# Designing a minibinder for a blue-light sensor

The surface this binder covers combines a helix bearing hydrophobic and charged side chains, a neighboring strand, several loops and the end of the target chain. It belongs to a BLUF protein (sensors of blue light using FAD) from Hyphomicrobiales. All structures and binding changes here come from computer prediction, not from experiment.

Target sequence: MIKQTCYVSLCQAGADGRVLSMFRDILTVSQRNNRANGLSGYLLFDRHYFAQVLEGDPRVVDATIARIKDDPRHRDIVLLGYRERRVRQFEGWAMGGAMIEAIHDREILLRRGLDSKGWQRKLDGEGLINLALDFAASRSTDI

Starting binder, 81 residues: DEEEEEIKEFKEFFKEFKEDLDEEIDEAEKRGGKRGEEEEEFLKNYKKDLQDKEKRANISGDYISVFDYILQFFFYLQFIQ

Here is the predicted structure of the unmutated complex.
Amino acid sequence: MIKQTCYVSLCQAGADGRVLSMFRDILTVSQRNNRANGLSGYLLFDRHYFAQVLEGDPRVVDATIARIKDDPRHRDIVLLGYRERRVRQFEGWAMGGAMIEAIHDREILLRRGLDSKGWQRKLDGEGLINLALDFAASRSTDI
Amino acid sequence: DEEEEEIKEFKEFFKEFKEDLDEEIDEAEKRGGKRGEEEEEFLKNYKKDLQDKEKRANISGDYISVFDYILQFFFYLQFIQ
């Protein structure tokens, strides 16, 4: 059995305001840690809010969420819930991710009843998982 | 003003990434052999595509598509590791 845990949080950029480098660094560190701990997941970011799905062994997922709560780059973490499954949905991704761009991604958001300004407030756990899968599919063919 | 700052942020990020990419190309050259040559060719082709996308972004203003292309590079490396 694996656990999928979903959360949203406010991005707390450093004093220099280098949001792109911060996002890259979060992905890189998460990929390394997740690979080491047998986790997979997907991270969405719109310059202001993060939304993340993390999946793997329940105890490892819970420990990882606890560590993320201590990370100064994440503020106001709101858990959207969890579910248990037999199979992973993000197995190819130690940590995948996409930056949500209002114009380019408008249709993806609208199909889920969302828009670029309030998407993080309208998500539940299932909604976040489905949105992340939609983004993963939209980005998987560019290389 | 905010839009101008975002453009500067993208350009600085692209410059830093290209420097990292050049280092990877140099390392592939030093390794040599069939694998080194294949890595070098892949990286040089990716860099050329990236530079073409940057040129179009400088005209269109669409720097986010270039950033997304860079993110796909990191996801690709994770997959083929």

The binder's first helix lies against target Leu20 and Arg47, while its third reaches across Phe23, Leu27 and Met99 and meets the target's tail. Every edit is to the binder, and each mutant is built from and compared with the current lead, initially the starting design.

## The third helix and the target's tail

The mutant p.Asp62Glu/p.Phe75Val is predicted to diminish binding greatly. In the current lead, loop residue Asp62 only grazes target His104, while Phe75 rests on target Leu27, Trp93 and Gly96. Valine may leave that patch poorly filled, but the mutant has no reliable bound structure, and either edit could be responsible.

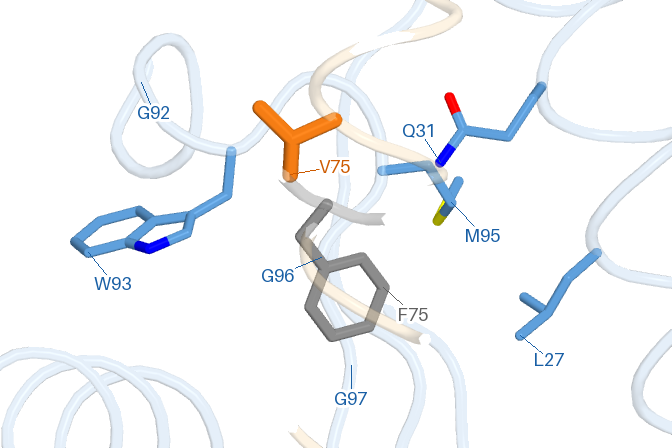
The p.Phe75Val edit near target Leu27, Trp93 and Gly96, with the old side chain gray, the new one orange and target residues blue. Dashes in these pictures mark polar contacts in a single prediction; the discussion ignores those that don't recur across predictions.

A large drop in binding is predicted for p.Gln72Tyr. Binder Gln72, on the third helix, lies against Ile143 at the target's very end. The mutant cannot be placed with confidence, but a rigid aromatic ring may be too bulky for this spot.

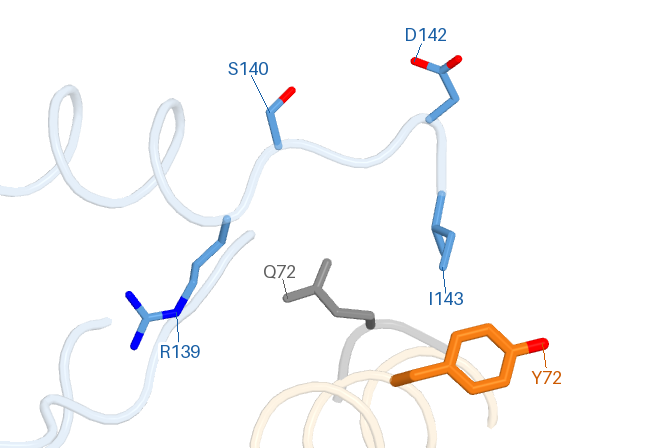
The p.Gln72Tyr edit beside target Arg139, Ser140, Asp142 and Ile143.

## The first helix

With p.Phe13Asp, predicted binding diminishes. Binder Phe13 covers target Leu20, Ser21 and Arg24. Aspartate is short, charged and costly to remove from water, so it probably cannot replace the ring's packing, though its own contacts remain uncertain.

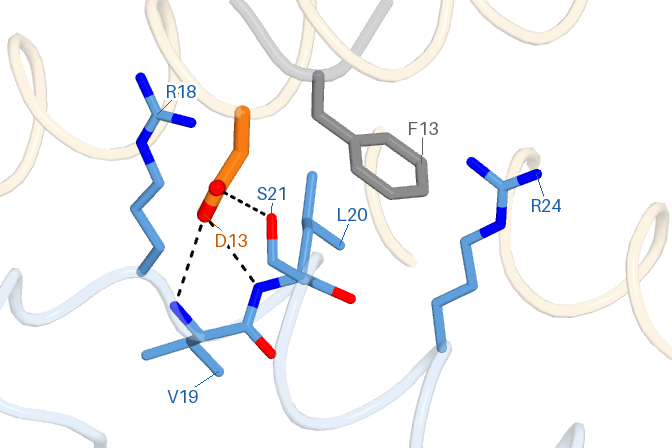
The p.Phe13Asp edit with target Leu20, Ser21 and Arg24.

Together, p.Glu6Gln/p.Glu9Ile are predicted to diminish binding sharply. Both binder glutamates meet target Arg47, Glu9 through a salt bridge, and Glu9 also hydrogen-bonds to the backbone of target Val19 and Leu20. Isoleucine can make neither polar interaction. That is a plausible cause, although the edits are not separated and no dependable complex emerges.

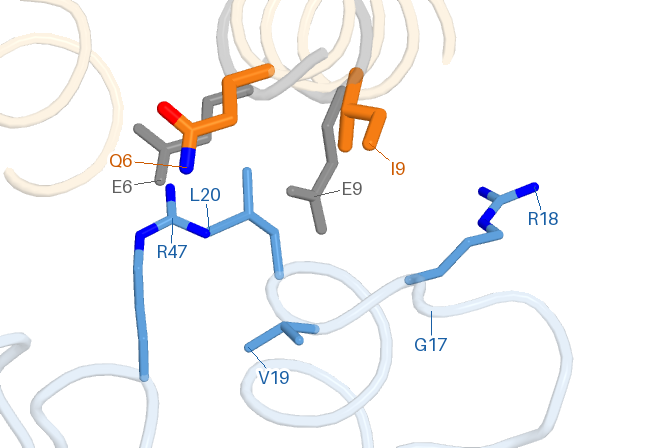
The p.Glu6Gln/p.Glu9Ile edits overlaid on the current lead's pose, near target Val19, Leu20 and Arg47.

## The third helix and the loop before it

The pair p.Gly61Lys/p.Ile64Gln is expected to diminish binding. Binder Gly61 has no lasting target contact, whereas Ile64 leans on target Glu101. The mutant's placement is unresolved. Losing glycine might strain the loop, or glutamine might pack less well than isoleucine.

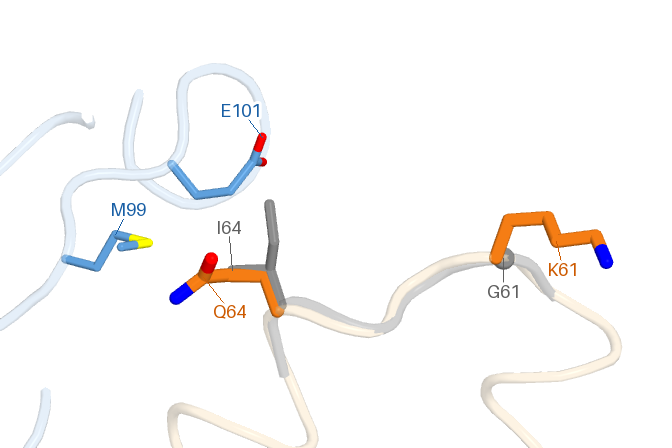
The p.Gly61Lys/p.Ile64Gln edits overlaid on the current lead's pose, near target Met99 and Glu101.

For p.Ser65Glu/p.Leu71Gln, the prediction is diminished binding. Binder Ser65 only brushes target His104, but Leu71 sits against target Leu27. Putting a polar amide into that leucine pairing seems the likelier problem, though there is no trustworthy structure to check.

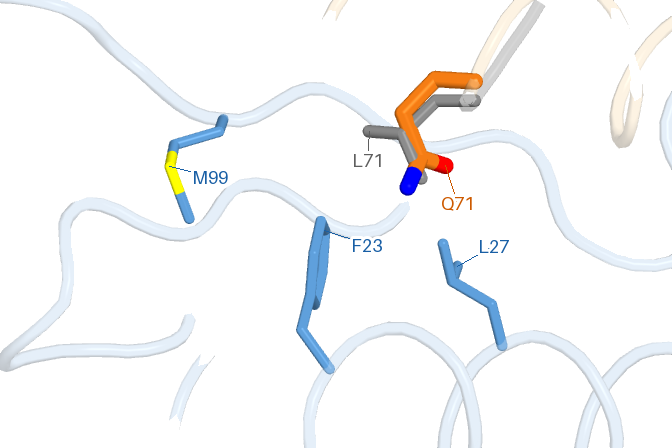
The p.Leu71Gln edit overlaid on the current lead's pose, with target Phe23, Leu27 and Met99.

The mutant p.Asp62Leu/p.Phe67Arg is predicted to diminish binding severely. Binder Asp62 is peripheral, while Phe67 nestles among target Leu20, Phe23 and Met99. Burying a charge in this hydrophobic patch should be expensive. Still, the mutant finds no convincing position, and the loop edit may contribute.

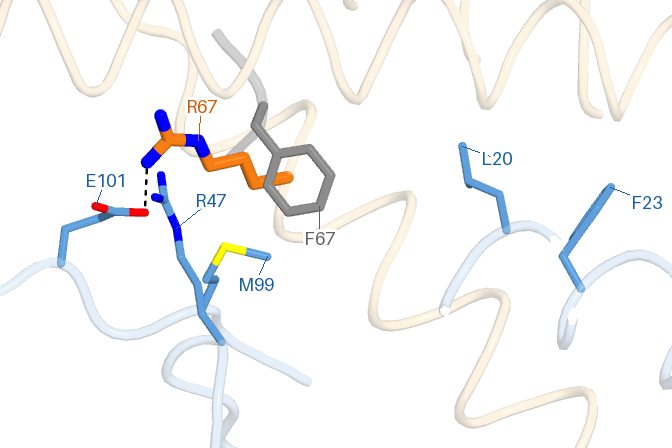
The p.Phe67Arg edit among target Leu20, Phe23 and Met99.

Computed binding diminishes with p.Phe67Trp/p.Gln78Met. Tryptophan keeps binder position 67 aromatic but may overfill the patch, and methionine gives up the amide with which Gln78 can hydrogen-bond to target Gln31. The bound arrangement is too uncertain to distinguish these explanations.

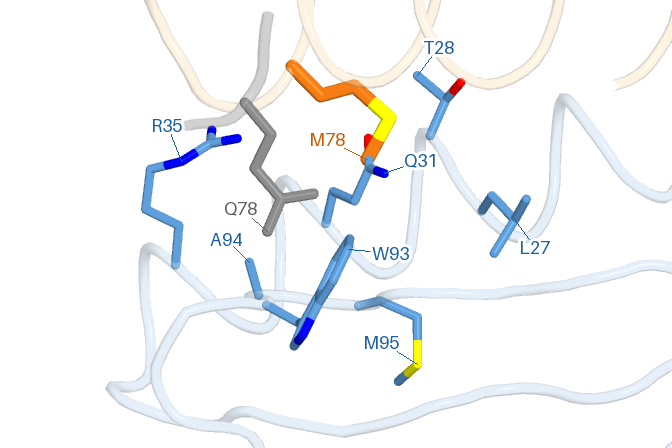
The p.Gln78Met edit overlaid on the current lead's pose, near target Gln31 and Arg35.

## Around target Glu101 and Gln31

The single edit p.Phe10Tyr is predicted to boost binding. Binder Phe10, on the first helix, touches target Leu20. Tyrosine keeps that contact and adds a hydrogen bond to target Glu101. It probably suits this boundary because its ring serves the nonpolar neighbor while its hydroxyl serves the charged one. This mutant becomes the current lead.

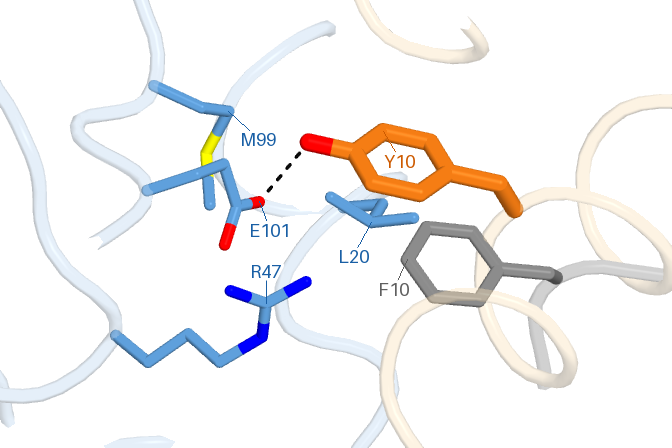
The p.Phe10Tyr edit with target Leu20 and Glu101.

Adding p.Glu6Tyr/p.Phe75Asn boosts predicted binding, and both edits are carried forward. Before the change, binder Glu6 forms a salt bridge with target Arg47 but also sits near the negative Glu101. Tyr6 instead lies on target Glu101 and Ile103, plausibly relieving that repulsion.

Binder Phe75 by now rests on target Gln31, and Asn75 keeps this contact while adding a hydrogen bond from its own backbone. Elsewhere, binder Glu3 gains contact with target Ile103, and binder Phe79 with target Arg35. Neither edit can be credited alone, but position 75 apparently does not require a ring.

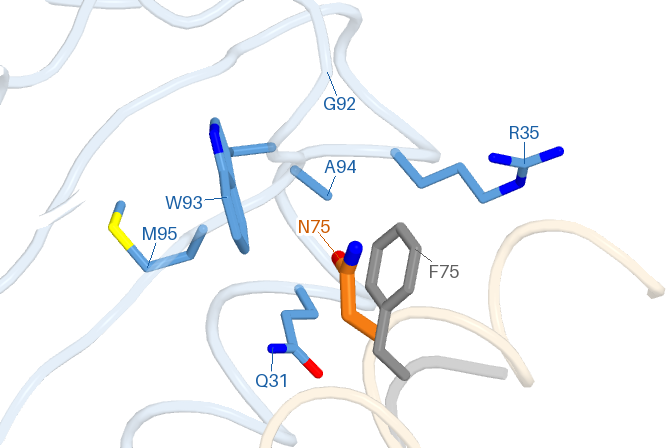
The p.Phe75Asn edit near target Gln31, Gly92, Trp93 and Ala94.

With p.Tyr69Phe/p.Gln78Ser comes a predicted boost in binding, making this mutant the current lead. Binder Tyr69 only skims target Asp142 and Ile143, whereas Phe69 settles against Ile143. Ser78 retains its predecessor's packing with target Gln31 and backbone hydrogen bond to Arg35, but lets go of Arg32. Binder Gln72 gains packing with target Trp93 and Ile143, and binder Phe74 with target Thr28. The smaller side chains may let the helix seat more closely, though their separate effects are unknown.

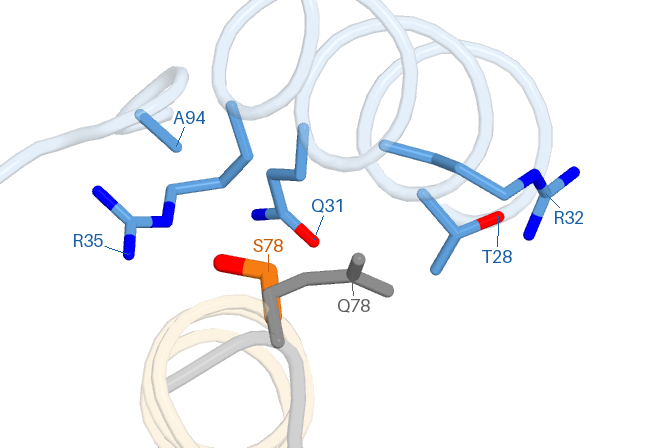
The p.Gln78Ser edit beside target Gln31, Arg32 and Arg35.

## From target Met99 to the tail

On its own, p.Ile64His is predicted to diminish binding. Binder Ile64 contacts target Glu101 and His104. Histidine keeps both, adds packing with Met99, and hydrogen-bonds to the Met99 backbone and Arg139. Other contacts appear too, but binder Tyr10 loses its packing with target Glu101, and binder Gln72 with target Trp93 and Ser140. New hydrogen bonds may not repay the disturbance to their neighbors.

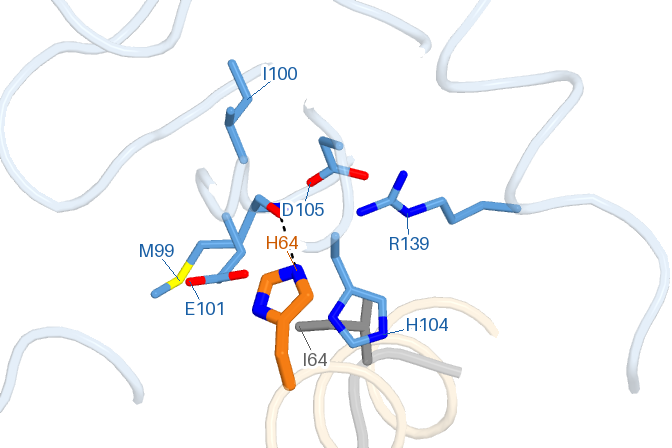
The p.Ile64His edit with target Met99, Glu101, His104 and Arg139.

The combination p.Phe42Val/p.Ile64His greatly diminishes predicted binding. Phe42, on the binder's second helix, touches target Ile143, while valine makes no steady contact. Binder Phe69 also loses Ile143, Tyr10 and Gln72 again lose packing, and His64 lacks its hydrogen bonds. Since the drop exceeds that for histidine alone, Phe42 probably helps hold the target's tail in place.

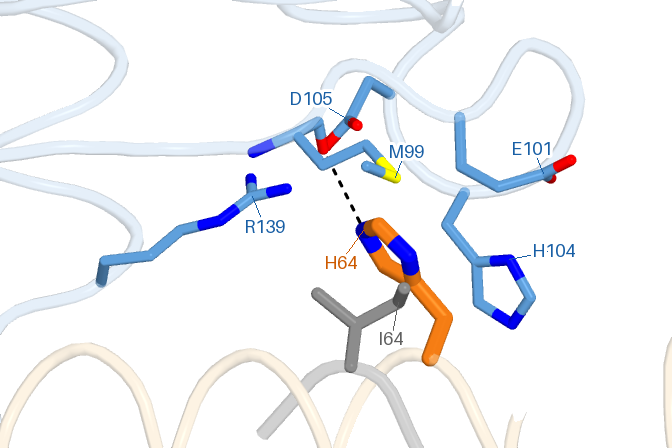
The p.Ile64His edit near target Met99, Glu101 and His104.

Predicted binding is essentially unchanged by p.Ile64His/p.Gln72Leu, so the current lead stays. His64 again hydrogen-bonds to target Met99 and Arg139, and binder Tyr10 again loses packing. Leu72 gives up glutamine's hydrogen bonds to target Arg139 and Thr141 but lies against Trp93, Arg139 and Ile143. Leucine appears to offset the cost of histidine, perhaps by preserving the Trp93 contact.

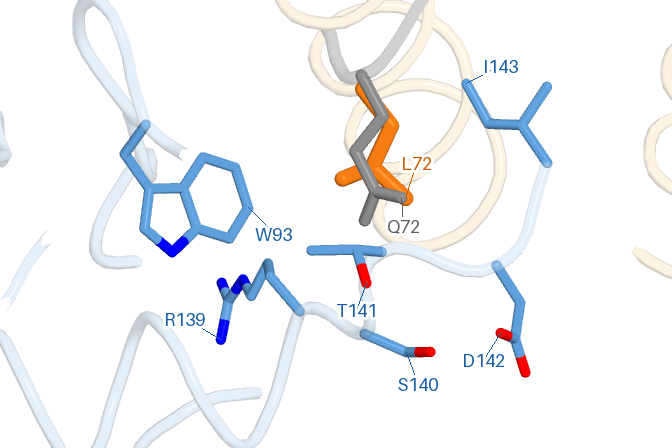
The p.Gln72Leu edit among target Trp93, Arg139, Thr141 and Ile143.

The edit p.Phe69Val is predicted to diminish binding steeply. Valine loses the ring's contact with target Ile143, the binder shifts, and its Gln72 parts from target Ser140 and Thr141. Hydrophobicity alone seems insufficient here: the side chain probably has to reach the tail to support the surrounding contacts.

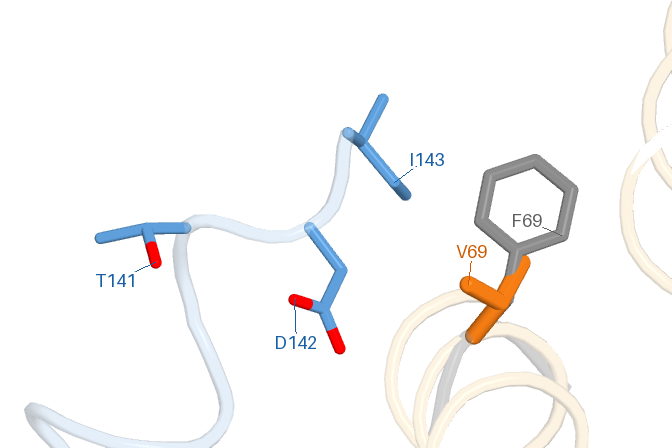
The p.Phe69Val edit beside target Thr141, Asp142 and Ile143.

Binding is expected to diminish with p.Phe69Asn/p.Gln72Leu. Binder Asn69 still reaches target Ile143, which may explain why this mutant suffers less than the one with Val69. Leu72 contacts target Trp93 and Ile143 without glutamine's hydrogen bonds, and binder Phe74 loses target Thr28. Either edit may contribute, and neither is kept.

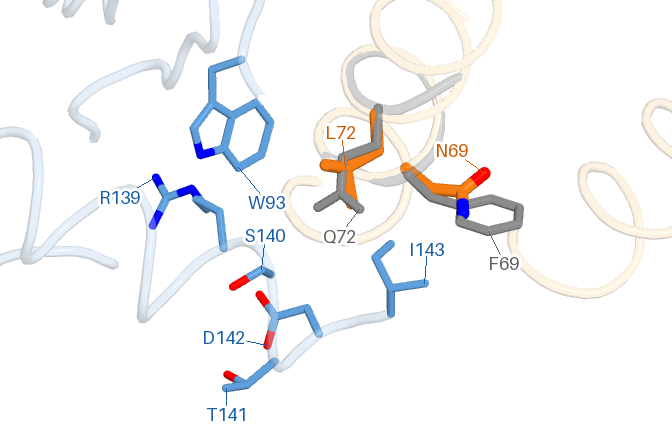
The p.Phe69Asn/p.Gln72Leu edits with target Trp93, Thr141 and Ile143.

## The whole interface

The best design overall carries p.Glu6Tyr/p.Phe10Tyr/p.Tyr69Phe/p.Phe75Asn/p.Gln78Ser. It is predicted to bind far better than the starting design, with a confidently modelled interface.

Final binder: DEEEEYIKEYKEFFKEFKEDLDEEIDEAEKRGGKRGEEEEEFLKNYKKDLQDKEKRANISGDYISVFDFILQFFNYLSFIQ

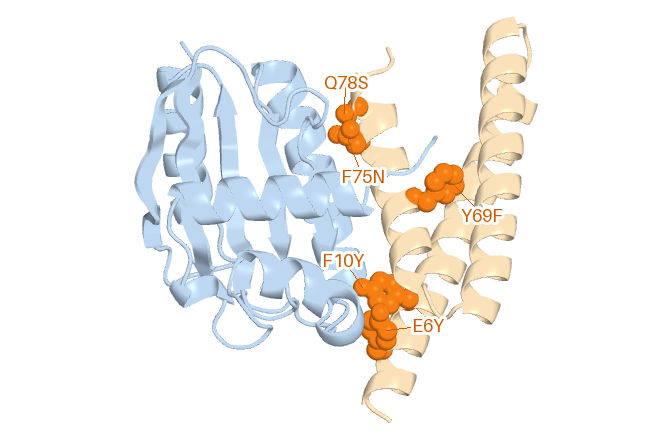
The final complex, with the target pale blue, the binder pale orange and side chains that differ from the start as orange spheres.

The predictions favor a nonpolar center, with binder Phe13, Phe67 and Leu71 covering target Leu20, Phe23, Leu27 and Met99. At its edge, they favor binder Tyr10 hydrogen-bonding to target Glu101, with Tyr6 alongside, and retain Glu9 opposite target Arg47. At the tail, binder Phe42 and Phe69 provide rings that reach target Ile143, while Gln72 hydrogen-bonds to the nearby backbone. Small polar residues fit farther along the third helix, where Asn75 ends up bonding to the backbone of target Gly92 and Ala94, and Ser78 meets target Gln31 and Arg35. Support for binder Tyr6, Asn75 and Ser78 comes only from paired edits.

The predictions argue against charged or polar side chains in the nonpolar center, valine in place of the rings at binder positions 42 and 69, tyrosine at 72, and histidine alone at 64. This target appears to favor edits that add a contact while leaving the neighboring ones intact.